The target was aspartate dehydrogenase from Cuneatibacter caecimuris, in a sequence that may represent one domain of the protein.

Target sequence: MFGRRRKDQLKYDPAIQTPVLMISICTGEKTLGFRNKQTGETEQVACIRKDEELKELCRKFGIREEAIKKEW

Starting nanobody (VHH): QVQLVESGGGLVQVGGSLRLSCVVSGSNFEYATIGWYRQAPGKRREMVADITFLGSTEYAGSVKGRFTISRDNAKKTSYLQMNNVKPEDTGVYYCRLKLGDGYWGQGTQVTVSS

Predicted structure:
């Protein structure tokens, strides 16, 4: 693959984004996202089913678990 | 734009095997959960199996022990291996990329014949 794949590469920038965990009332499904602090727009990253998955994403992206804002 | 393309459907005899594939493009596949669903005529679409990015799987009780879901992140592909198929397995099989509201393929027909 040549060239940049910016739209397909997820990045987390704590200076401008807040990690959020959105919980569906209807299904109980949890989605980790990166919310832009200025625009409020959220980039959806992953569906989370088990704590192990969340911990791995935190490790990969350098997210402090206590910084994650829970929303429903 | 996200596209999901299912393939591998067709006619299979009771007790036989079939492997379905779902190729995903235009998305963040690496961390998404991939699911397979099916719909028989006159029935609601039902979950068959899903698999997380860490490889954790869940199955509908009706297919547990007979179907196996897997994924290949390098190919952005999910597979559904269907073994010991039954007439009740007849339907259109859809893959779903569980990211946000979800994305669906157009489906592939599986028909189990005696």
């Amino acid at each position: 693959m040549f060239g940049r794949r910016r739209k397909d590469q997820l990045k987390y920038d704590p200076a401008i984004q807040t990690p959020v965990l959105m919980i569906s009332i209807c299904t109980g499904e949890k989605t980790l996202g990166f919310r832009n602090k200025q625009t409020g727009e959220t980039e959806q990253v992953a569906c989370i089913r088990k704590d192990e998955e969340l911990k791995e994403l935190c490790r990969k992206f350098g997210i402090r678990e206590e910084a994650i804002k829970k929303e429903w | 734009q996200v596209q999901l393309v299912e393939s591998g459907g067709g006619l299979v005899q009771v007790g036989g095997s079939l492997r379905l594939s779902c190729v995903v493009s235009g998305s963040n596949f690496e961390y998404a959960t991939i699911g397979w669903y099916r719909q028989a005529p006159g029935k609601r679409r039902e979950m068959v199996a899903d698999i997380t990015f860490l490889g954790s799987t869940e199955y509908a009780g009706s297919v547990k022990g007979r179907f196996t879901i897997s994924r290949d992140n390098a190919k952005k592909t999910s597979y559904l291996q269907m073994n010991n198929v039954k007439p009740e397995d007849t339907g259109v099989y859809y893959c779903r990329l569980k990211l946000g509201d979800g994305y669906w393929g157009q489906g592939t027909q599986v028909t189990v014949s005696s």

The target site comprised strand residues (Glu29, Thr31 and Gln44 to Ile48), loop residues (Asp8, Arg49 and Lys50) and a helical face (Glu52, Glu53, Glu56, Leu57, Lys60 and Phe61). Numbering is sequential along each chain, without an antibody scheme. However plausible, all structures and binding effects described here were predicted, not measured. Each mutant was built on and compared with the baseline, the best design up to that point.

## Mutant 1: Leu54Phe

Binder Leu54, in CDR2, lay against target Glu52, Glu53 and Glu56. Replacing it with phenylalanine decreased predicted affinity, and the edit was dropped. The mutant could not be placed reliably on the target, so its contacts were unknown. A rigid ring may have fitted this acidic surface less readily than leucine.

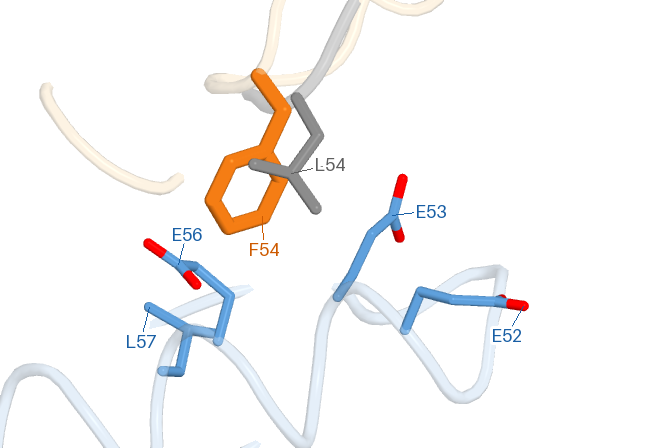
Leu54Phe near target Glu52, Glu53, Glu56 and Leu57, with the old side chain gray, the new one orange and target residues blue. Throughout, dashed lines are the polar contacts of just the one model drawn; the discussion ignores those that don't recur across predictions.

## Mutant 2: Ser27His

In CDR1, binder Ser27 only grazed target Asp8. Predicted affinity was essentially unchanged with histidine, and the baseline stayed. His27 brushed target Val45 instead, while binder Leu99 lost its packing there. Position 27 was probably too peripheral for either residue to matter much.

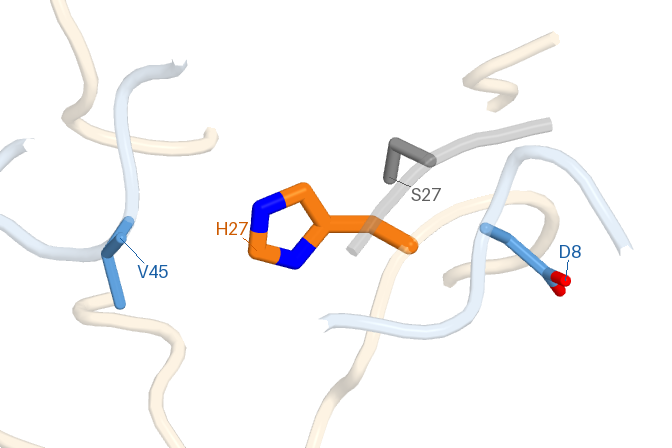
Ser27His with target Asp8 and Val45.

## Mutant 3: Asn28Lys and Leu99Tyr

Binder Asn28 (CDR1) rested on target Leu10, and Leu99 (CDR3) covered the strand at Gln44, Val45 and Ala46. Together the edits increased predicted affinity, and this mutant became the baseline.

Lys28 made only slight contact with target Gln44, whereas Tyr99 packed against Gln44 and Val45 and hydrogen-bonded to the Val45 backbone. Elsewhere, binder Phe53 left target Glu56, and binder Lys98 came near the similarly charged target Arg49. The hydrogen bond or the added positive charge might have helped, but the two edits could not be separated.

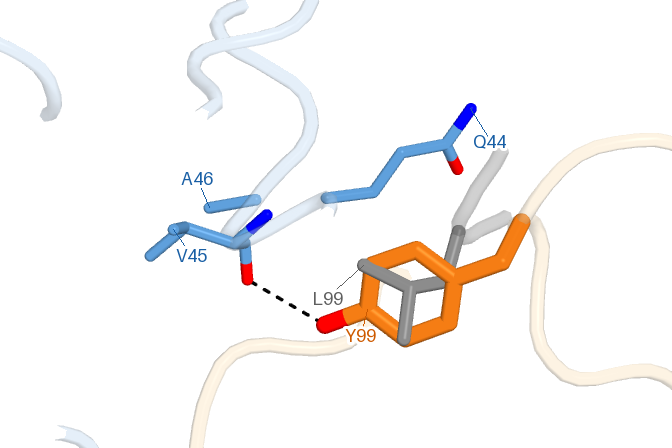
Leu99Tyr with target Gln44, Val45 and Ala46.

## Mutant 4: Thr33Ile and Gly55Glu

Binder Thr33 (CDR1) sat against target Cys47, while Gly55 (CDR2) had no persistent target contact. Predicted affinity increased again, and both edits were carried forward.

Ile33 reached target Ile48 as well as Cys47, while Glu55 stayed clear of the target. Binder Tyr31 left Leu10 and formed a backbone-to-backbone hydrogen bond with Cys47, Lys28 bonded to the Gln44 backbone, and binder Asp50 approached the likewise acidic target Glu29. Exchanging threonine's hydroxyl for hydrocarbon plausibly suited the nonpolar strand residues, although this pair did not isolate that effect.

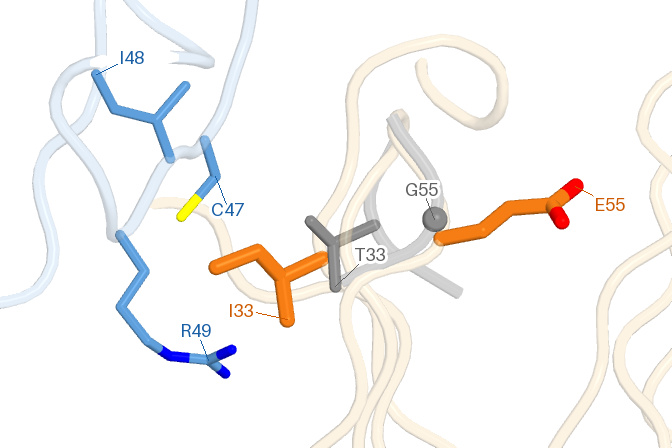
Thr33Ile and Gly55Glu with target Cys47, Ile48 and Arg49.

## Mutant 5: Tyr99Leu

In the current baseline, binder Tyr99 contacted target Gln44, Val45 and Ala46 and hydrogen-bonded to the Val45 backbone. Restoring leucine produced a large increase in predicted affinity and a new baseline.

Leu99 packed against the same residues without that bond, and the bond from binder Lys28 to Gln44 also disappeared. The contacts alone did not explain the gain, though a compact aliphatic side chain may have fitted the strand better. The result cast doubt on tyrosine as the source of the improvement in mutant 3.

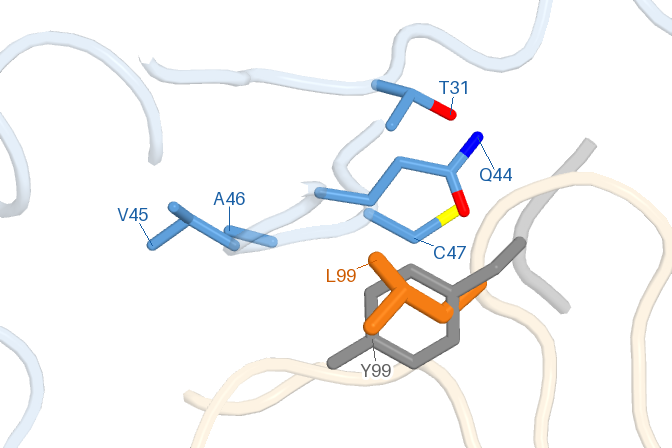
Tyr99Leu with target Thr31, Gln44, Val45, Ala46 and Cys47.

## Mutant 6: Ile33Thr

Binder Ile33 now touched target Glu29, Cys47 and Ile48. On its reversion to threonine, predicted affinity decreased sharply, so isoleucine was retained.

Thr33 still touched Cys47 and hydrogen-bonded to its backbone, but no longer reached Glu29 or Ile48. Binder Tyr31 lost its Ala46 packing and Cys47 backbone bond, and Phe53 lost Ile48. New polar contacts from binder Ser27, Lys28 and Gly100 to target Asp8, Glu43 and Gln44, respectively, did not compensate. This single edit supported a real contribution from Ile33, probably through nonpolar packing that also positioned its neighbors.

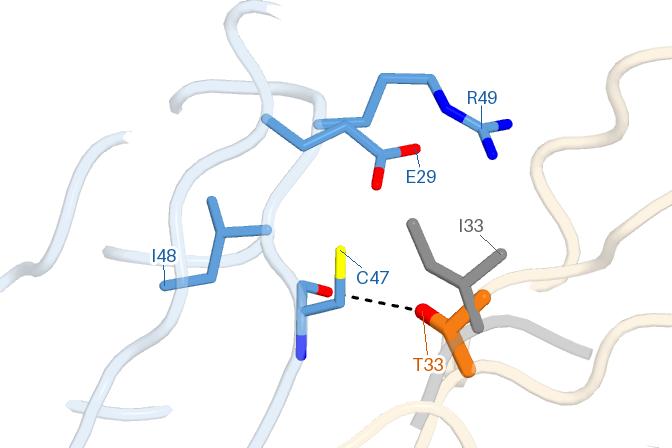
Ile33Thr with target Glu29, Cys47, Ile48 and Arg49.

## Mutant 7: Leu54Met and Glu58Asp

In CDR2, binder Leu54 leaned on target Glu53 and Glu56, and Glu58 formed a salt bridge with Arg49. The pair left predicted affinity about level and was not adopted.

Flexible Met54 preserved leucine's contacts. The shorter Asp58 scarcely reached Arg49, and binder Ser56 lost its hydrogen bond to target Lys50. These polar contacts may have been dispensable, or methionine may have offset their loss.

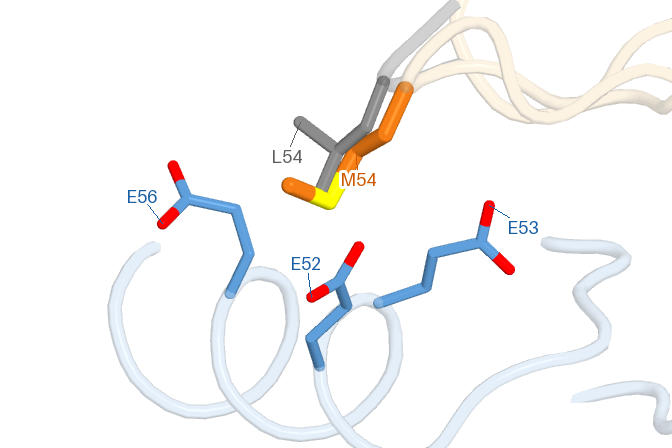
Leu54Met with target Glu52, Glu53 and Glu56.

## Mutant 8: Tyr31Glu

Binder Tyr31 nestled among target Ala46, Leu57, Lys60 and Phe61, with its backbone bonded to Cys47. Glutamate caused a large decrease in predicted affinity and was rejected. No dependable binding arrangement emerged. Despite the nearby Lys60, this patch was mostly nonpolar and probably ill suited to a carboxylate in place of a ring.

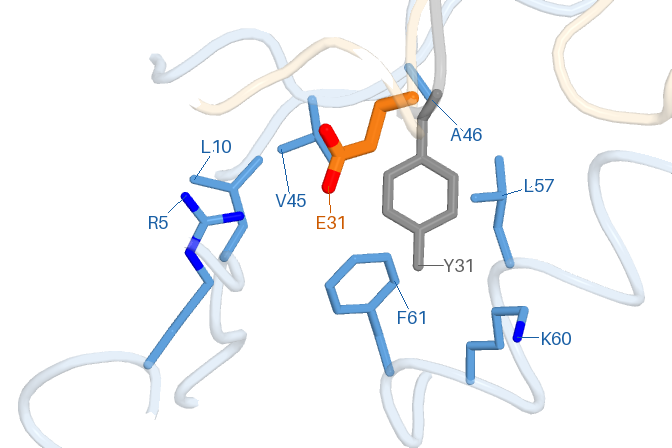
Tyr31Glu, laid onto the baseline's pose, with target Arg5, Leu10, Val45, Ala46, Leu57, Lys60 and Phe61.

## Mutant 9: Tyr31Leu and Lys98Leu

Leucine replaced both binder Tyr31, on the patch around target Leu57 and Phe61, and Lys98 (CDR3), which formed a salt bridge with target Glu29 close to Arg49. Predicted affinity decreased steeply, and neither edit was kept.

Leu31 preserved the backbone bond and most of the packing but fell short of Lys60. Leu98 touched Glu29 and Cys47 with no charge to offer. Losing the ring, the salt bridge or both could have been responsible.

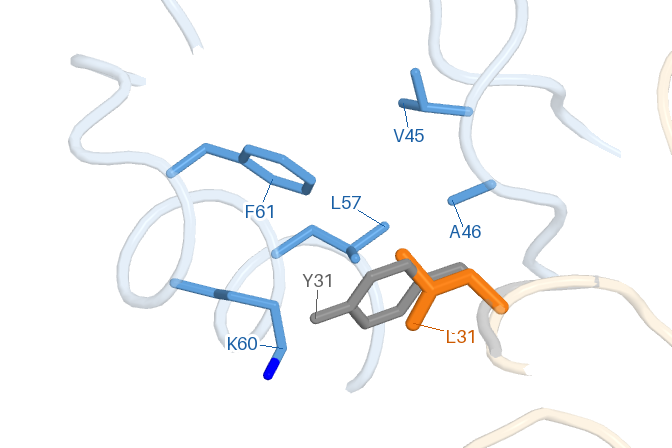
Tyr31Leu with target Val45, Ala46, Leu57, Lys60 and Phe61.

## Mutant 10: Ala32Met and Phe53Arg

Binder Ala32 (CDR1) lightly touched target Cys47, while Phe53 (CDR2) spanned Ile48, Glu53, Glu56 and Leu57. A large decrease in predicted affinity followed, leaving the baseline in place.

Met32 made no lasting target contact. Arg53 gave up the ring's packing for a salt bridge with Glu56, but sat near the positive Lys60. Binder Lys28 paired with target Glu43, and Leu99 lost Val45. The new salt bridges seemed a poor exchange for nonpolar packing, although Met32 may also have disturbed its loop.

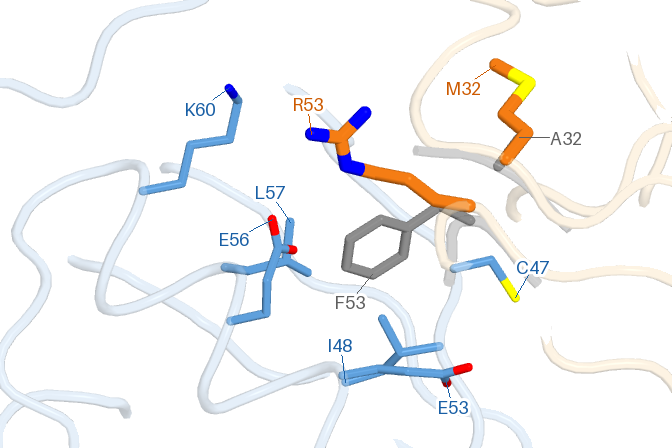
Phe53Arg and Ala32Met with target Cys47, Ile48, Glu53, Glu56, Leu57 and Lys60.

## Mutant 11: Leu99Gly

This edit removed the side chain of binder Leu99, which lay along target Gln44, Val45 and Ala46. Predicted affinity decreased greatly, and leucine stayed.

Gly99 merely skimmed Thr31, Gln44 and Cys47, and binder Phe53 lost Ile48 and Glu56. A new backbone hydrogen bond from binder Gly100 to Gln44 did not make up for this. Alongside mutant 5, the result suggested that position 99 needed nonpolar bulk of moderate size.

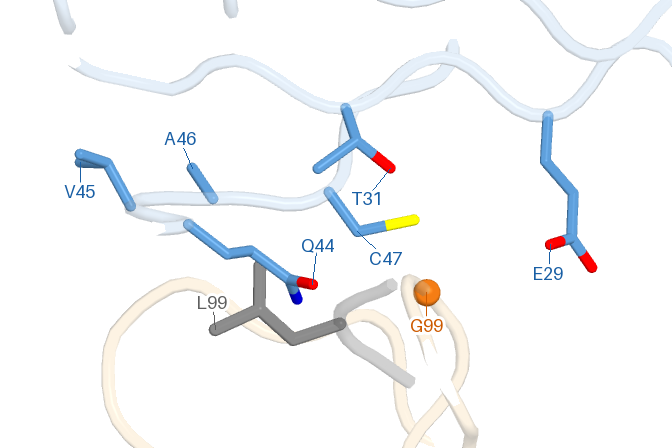
Leu99Gly with target Glu29, Thr31, Gln44, Val45, Ala46 and Cys47.

## Mutant 12: Tyr31Phe and Leu99Gly

Binder Tyr31, set against target Ala46, Leu57, Lys60 and Phe61, lost its hydroxyl, while Leu99 again lost the side chain covering Gln44 to Ala46. The combination strongly decreased predicted affinity and was discarded.

Phe31 reproduced tyrosine's contacts, whereas Gly99 hardly engaged the strand and binder Phe53 again lost Ile48. Because Leu99Gly alone had caused a large decrease, it could account for this one, leaving the value of the hydroxyl unresolved.

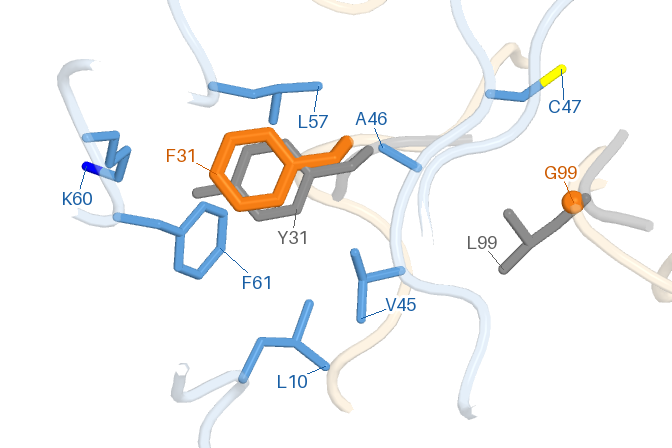
Tyr31Phe and Leu99Gly with target Leu10, Val45, Ala46, Cys47, Leu57, Lys60 and Phe61.

## Mutant 13: Asp50Glu

Binder Asp50 (CDR2) formed a salt bridge with target Arg49 while lying near Glu29. Lengthening it to glutamate made little difference to predicted affinity, so aspartate remained. Glu50 added packing on Arg49 but kept both the attraction and the nearby like charge, which probably explained why the acids behaved similarly.

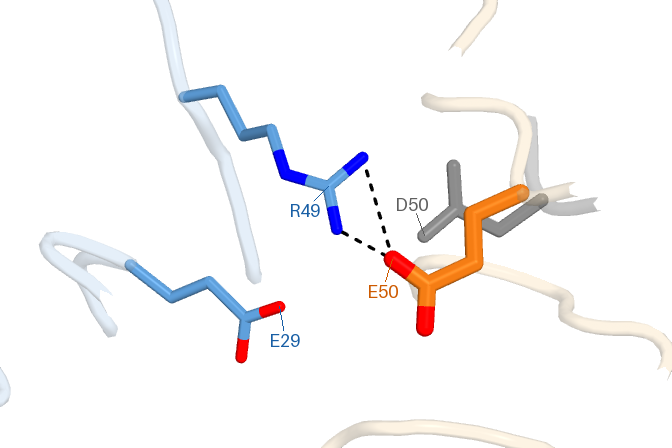
Asp50Glu with target Glu29 and Arg49.

## Mutant 14: Phe53Leu

The ring of binder Phe53 contacted target Ile48, Glu53, Glu56 and Leu57. With leucine, predicted affinity decreased, and the edit was set aside. Leu53 held on to Glu53 and Leu57 only. Hydrophobicity alone appeared insufficient, as the broader ring bridged the strand and the helix.

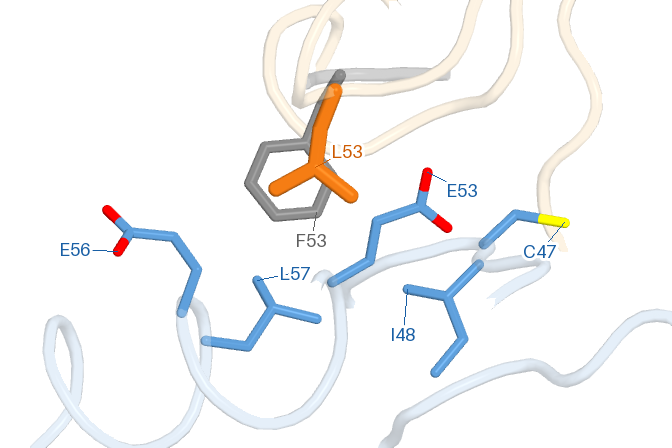
Phe53Leu with target Cys47, Ile48, Glu53, Glu56 and Leu57.

## Mutant 15: Asp50Tyr and Thr52Lys

Binder Asp50 paired with target Arg49, and Thr52, also in CDR2, packed against and hydrogen-bonded to Glu53. Changing both led to a pronounced decrease in predicted affinity, and the baseline stood.

The complex could not be modelled with confidence. Tyrosine removed the negative charge facing Arg49, while lysine put a long cation where a short hydrogen-bonding residue had fitted. Either might have disrupted the interface.

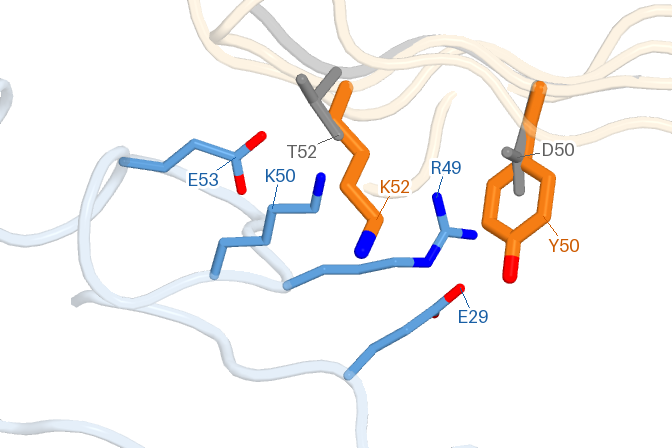
Thr52Lys and Asp50Tyr, laid onto the baseline's pose, with target Glu29, Arg49, Lys50 and Glu53.

## Mutant 16: Glu58Asp and Gly100Gln

Binder Glu58 made a salt bridge with target Arg49, and Gly100 (CDR3) lay in marginal contact with Thr31 and Gln44. Predicted affinity decreased, and the pair was not retained.

Asp58 again lost the salt bridge. Gln100 formed a backbone hydrogen bond to Gln44, but neighboring Leu99 slipped off Val45. Since Glu58Asp had been tolerated in mutant 7, Gln100 was the likelier cause, though neither edit was tested alone.

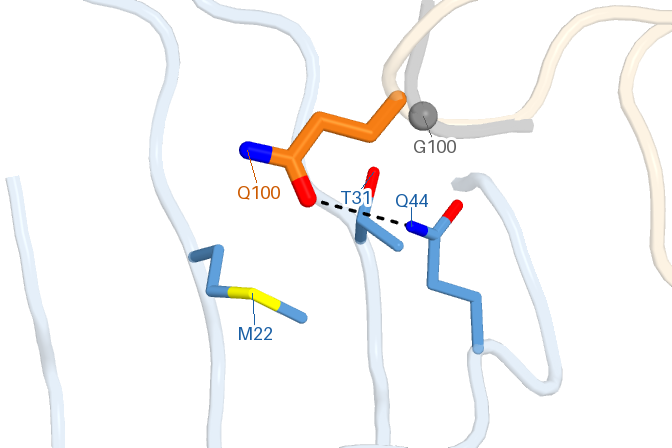
Gly100Gln with target Met22, Thr31 and Gln44.

## The final design and the target's preferences

The best design was mutant 5, which differed from the start by Asn28Lys, Thr33Ile and Gly55Glu. Its predicted affinity was greatly increased over the start, and its interface was modelled with confidence.

Final sequence: QVQLVESGGGLVQVGGSLRLSCVVSGSKFEYAIIGWYRQAPGKRREMVADITFLESTEYAGSVKGRFTISRDNAKKTSYLQMNNVKPEDTGVYYCRLKLGDGYWGQGTQVTVSS

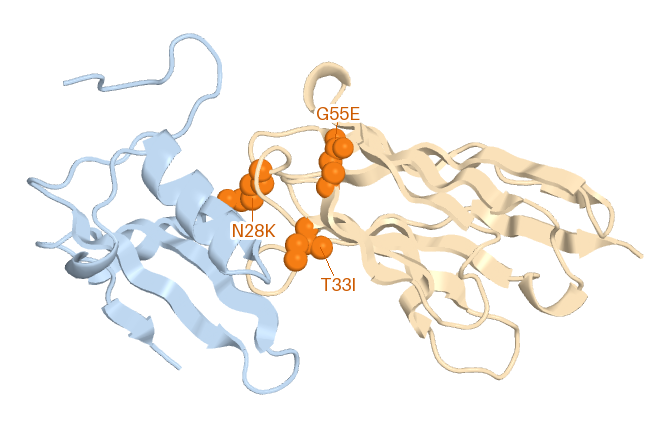
The whole final complex, with the target pale blue, the binder pale orange and side chains that differ from the start as orange spheres.

The predictions favored a binder that covered the target's strand and adjacent helix with well-fitted nonpolar side chains. Binder position 33 preferred isoleucine against target Cys47 and Ile48, and position 99 preferred leucine along Gln44 to Ala46. Aromatic rings suited position 31, beside Leu57 and Phe61, and position 53, between Ile48 and the helix.

Around this core, the favored designs kept an acid at binder position 50 for target Arg49, Thr52 for Glu53 and Lys98 for Glu29, although the last two were changed only in pairs. Leucine or methionine appeared acceptable at position 54. The contributions of Lys28 and Glu55 were never isolated.

The predictions argued against glutamate at position 31, threonine at 33, leucine at 53, phenylalanine at 54, and glycine or tyrosine at 99. More generally, they disfavored trading core packing for extra hydrogen bonds or salt bridges.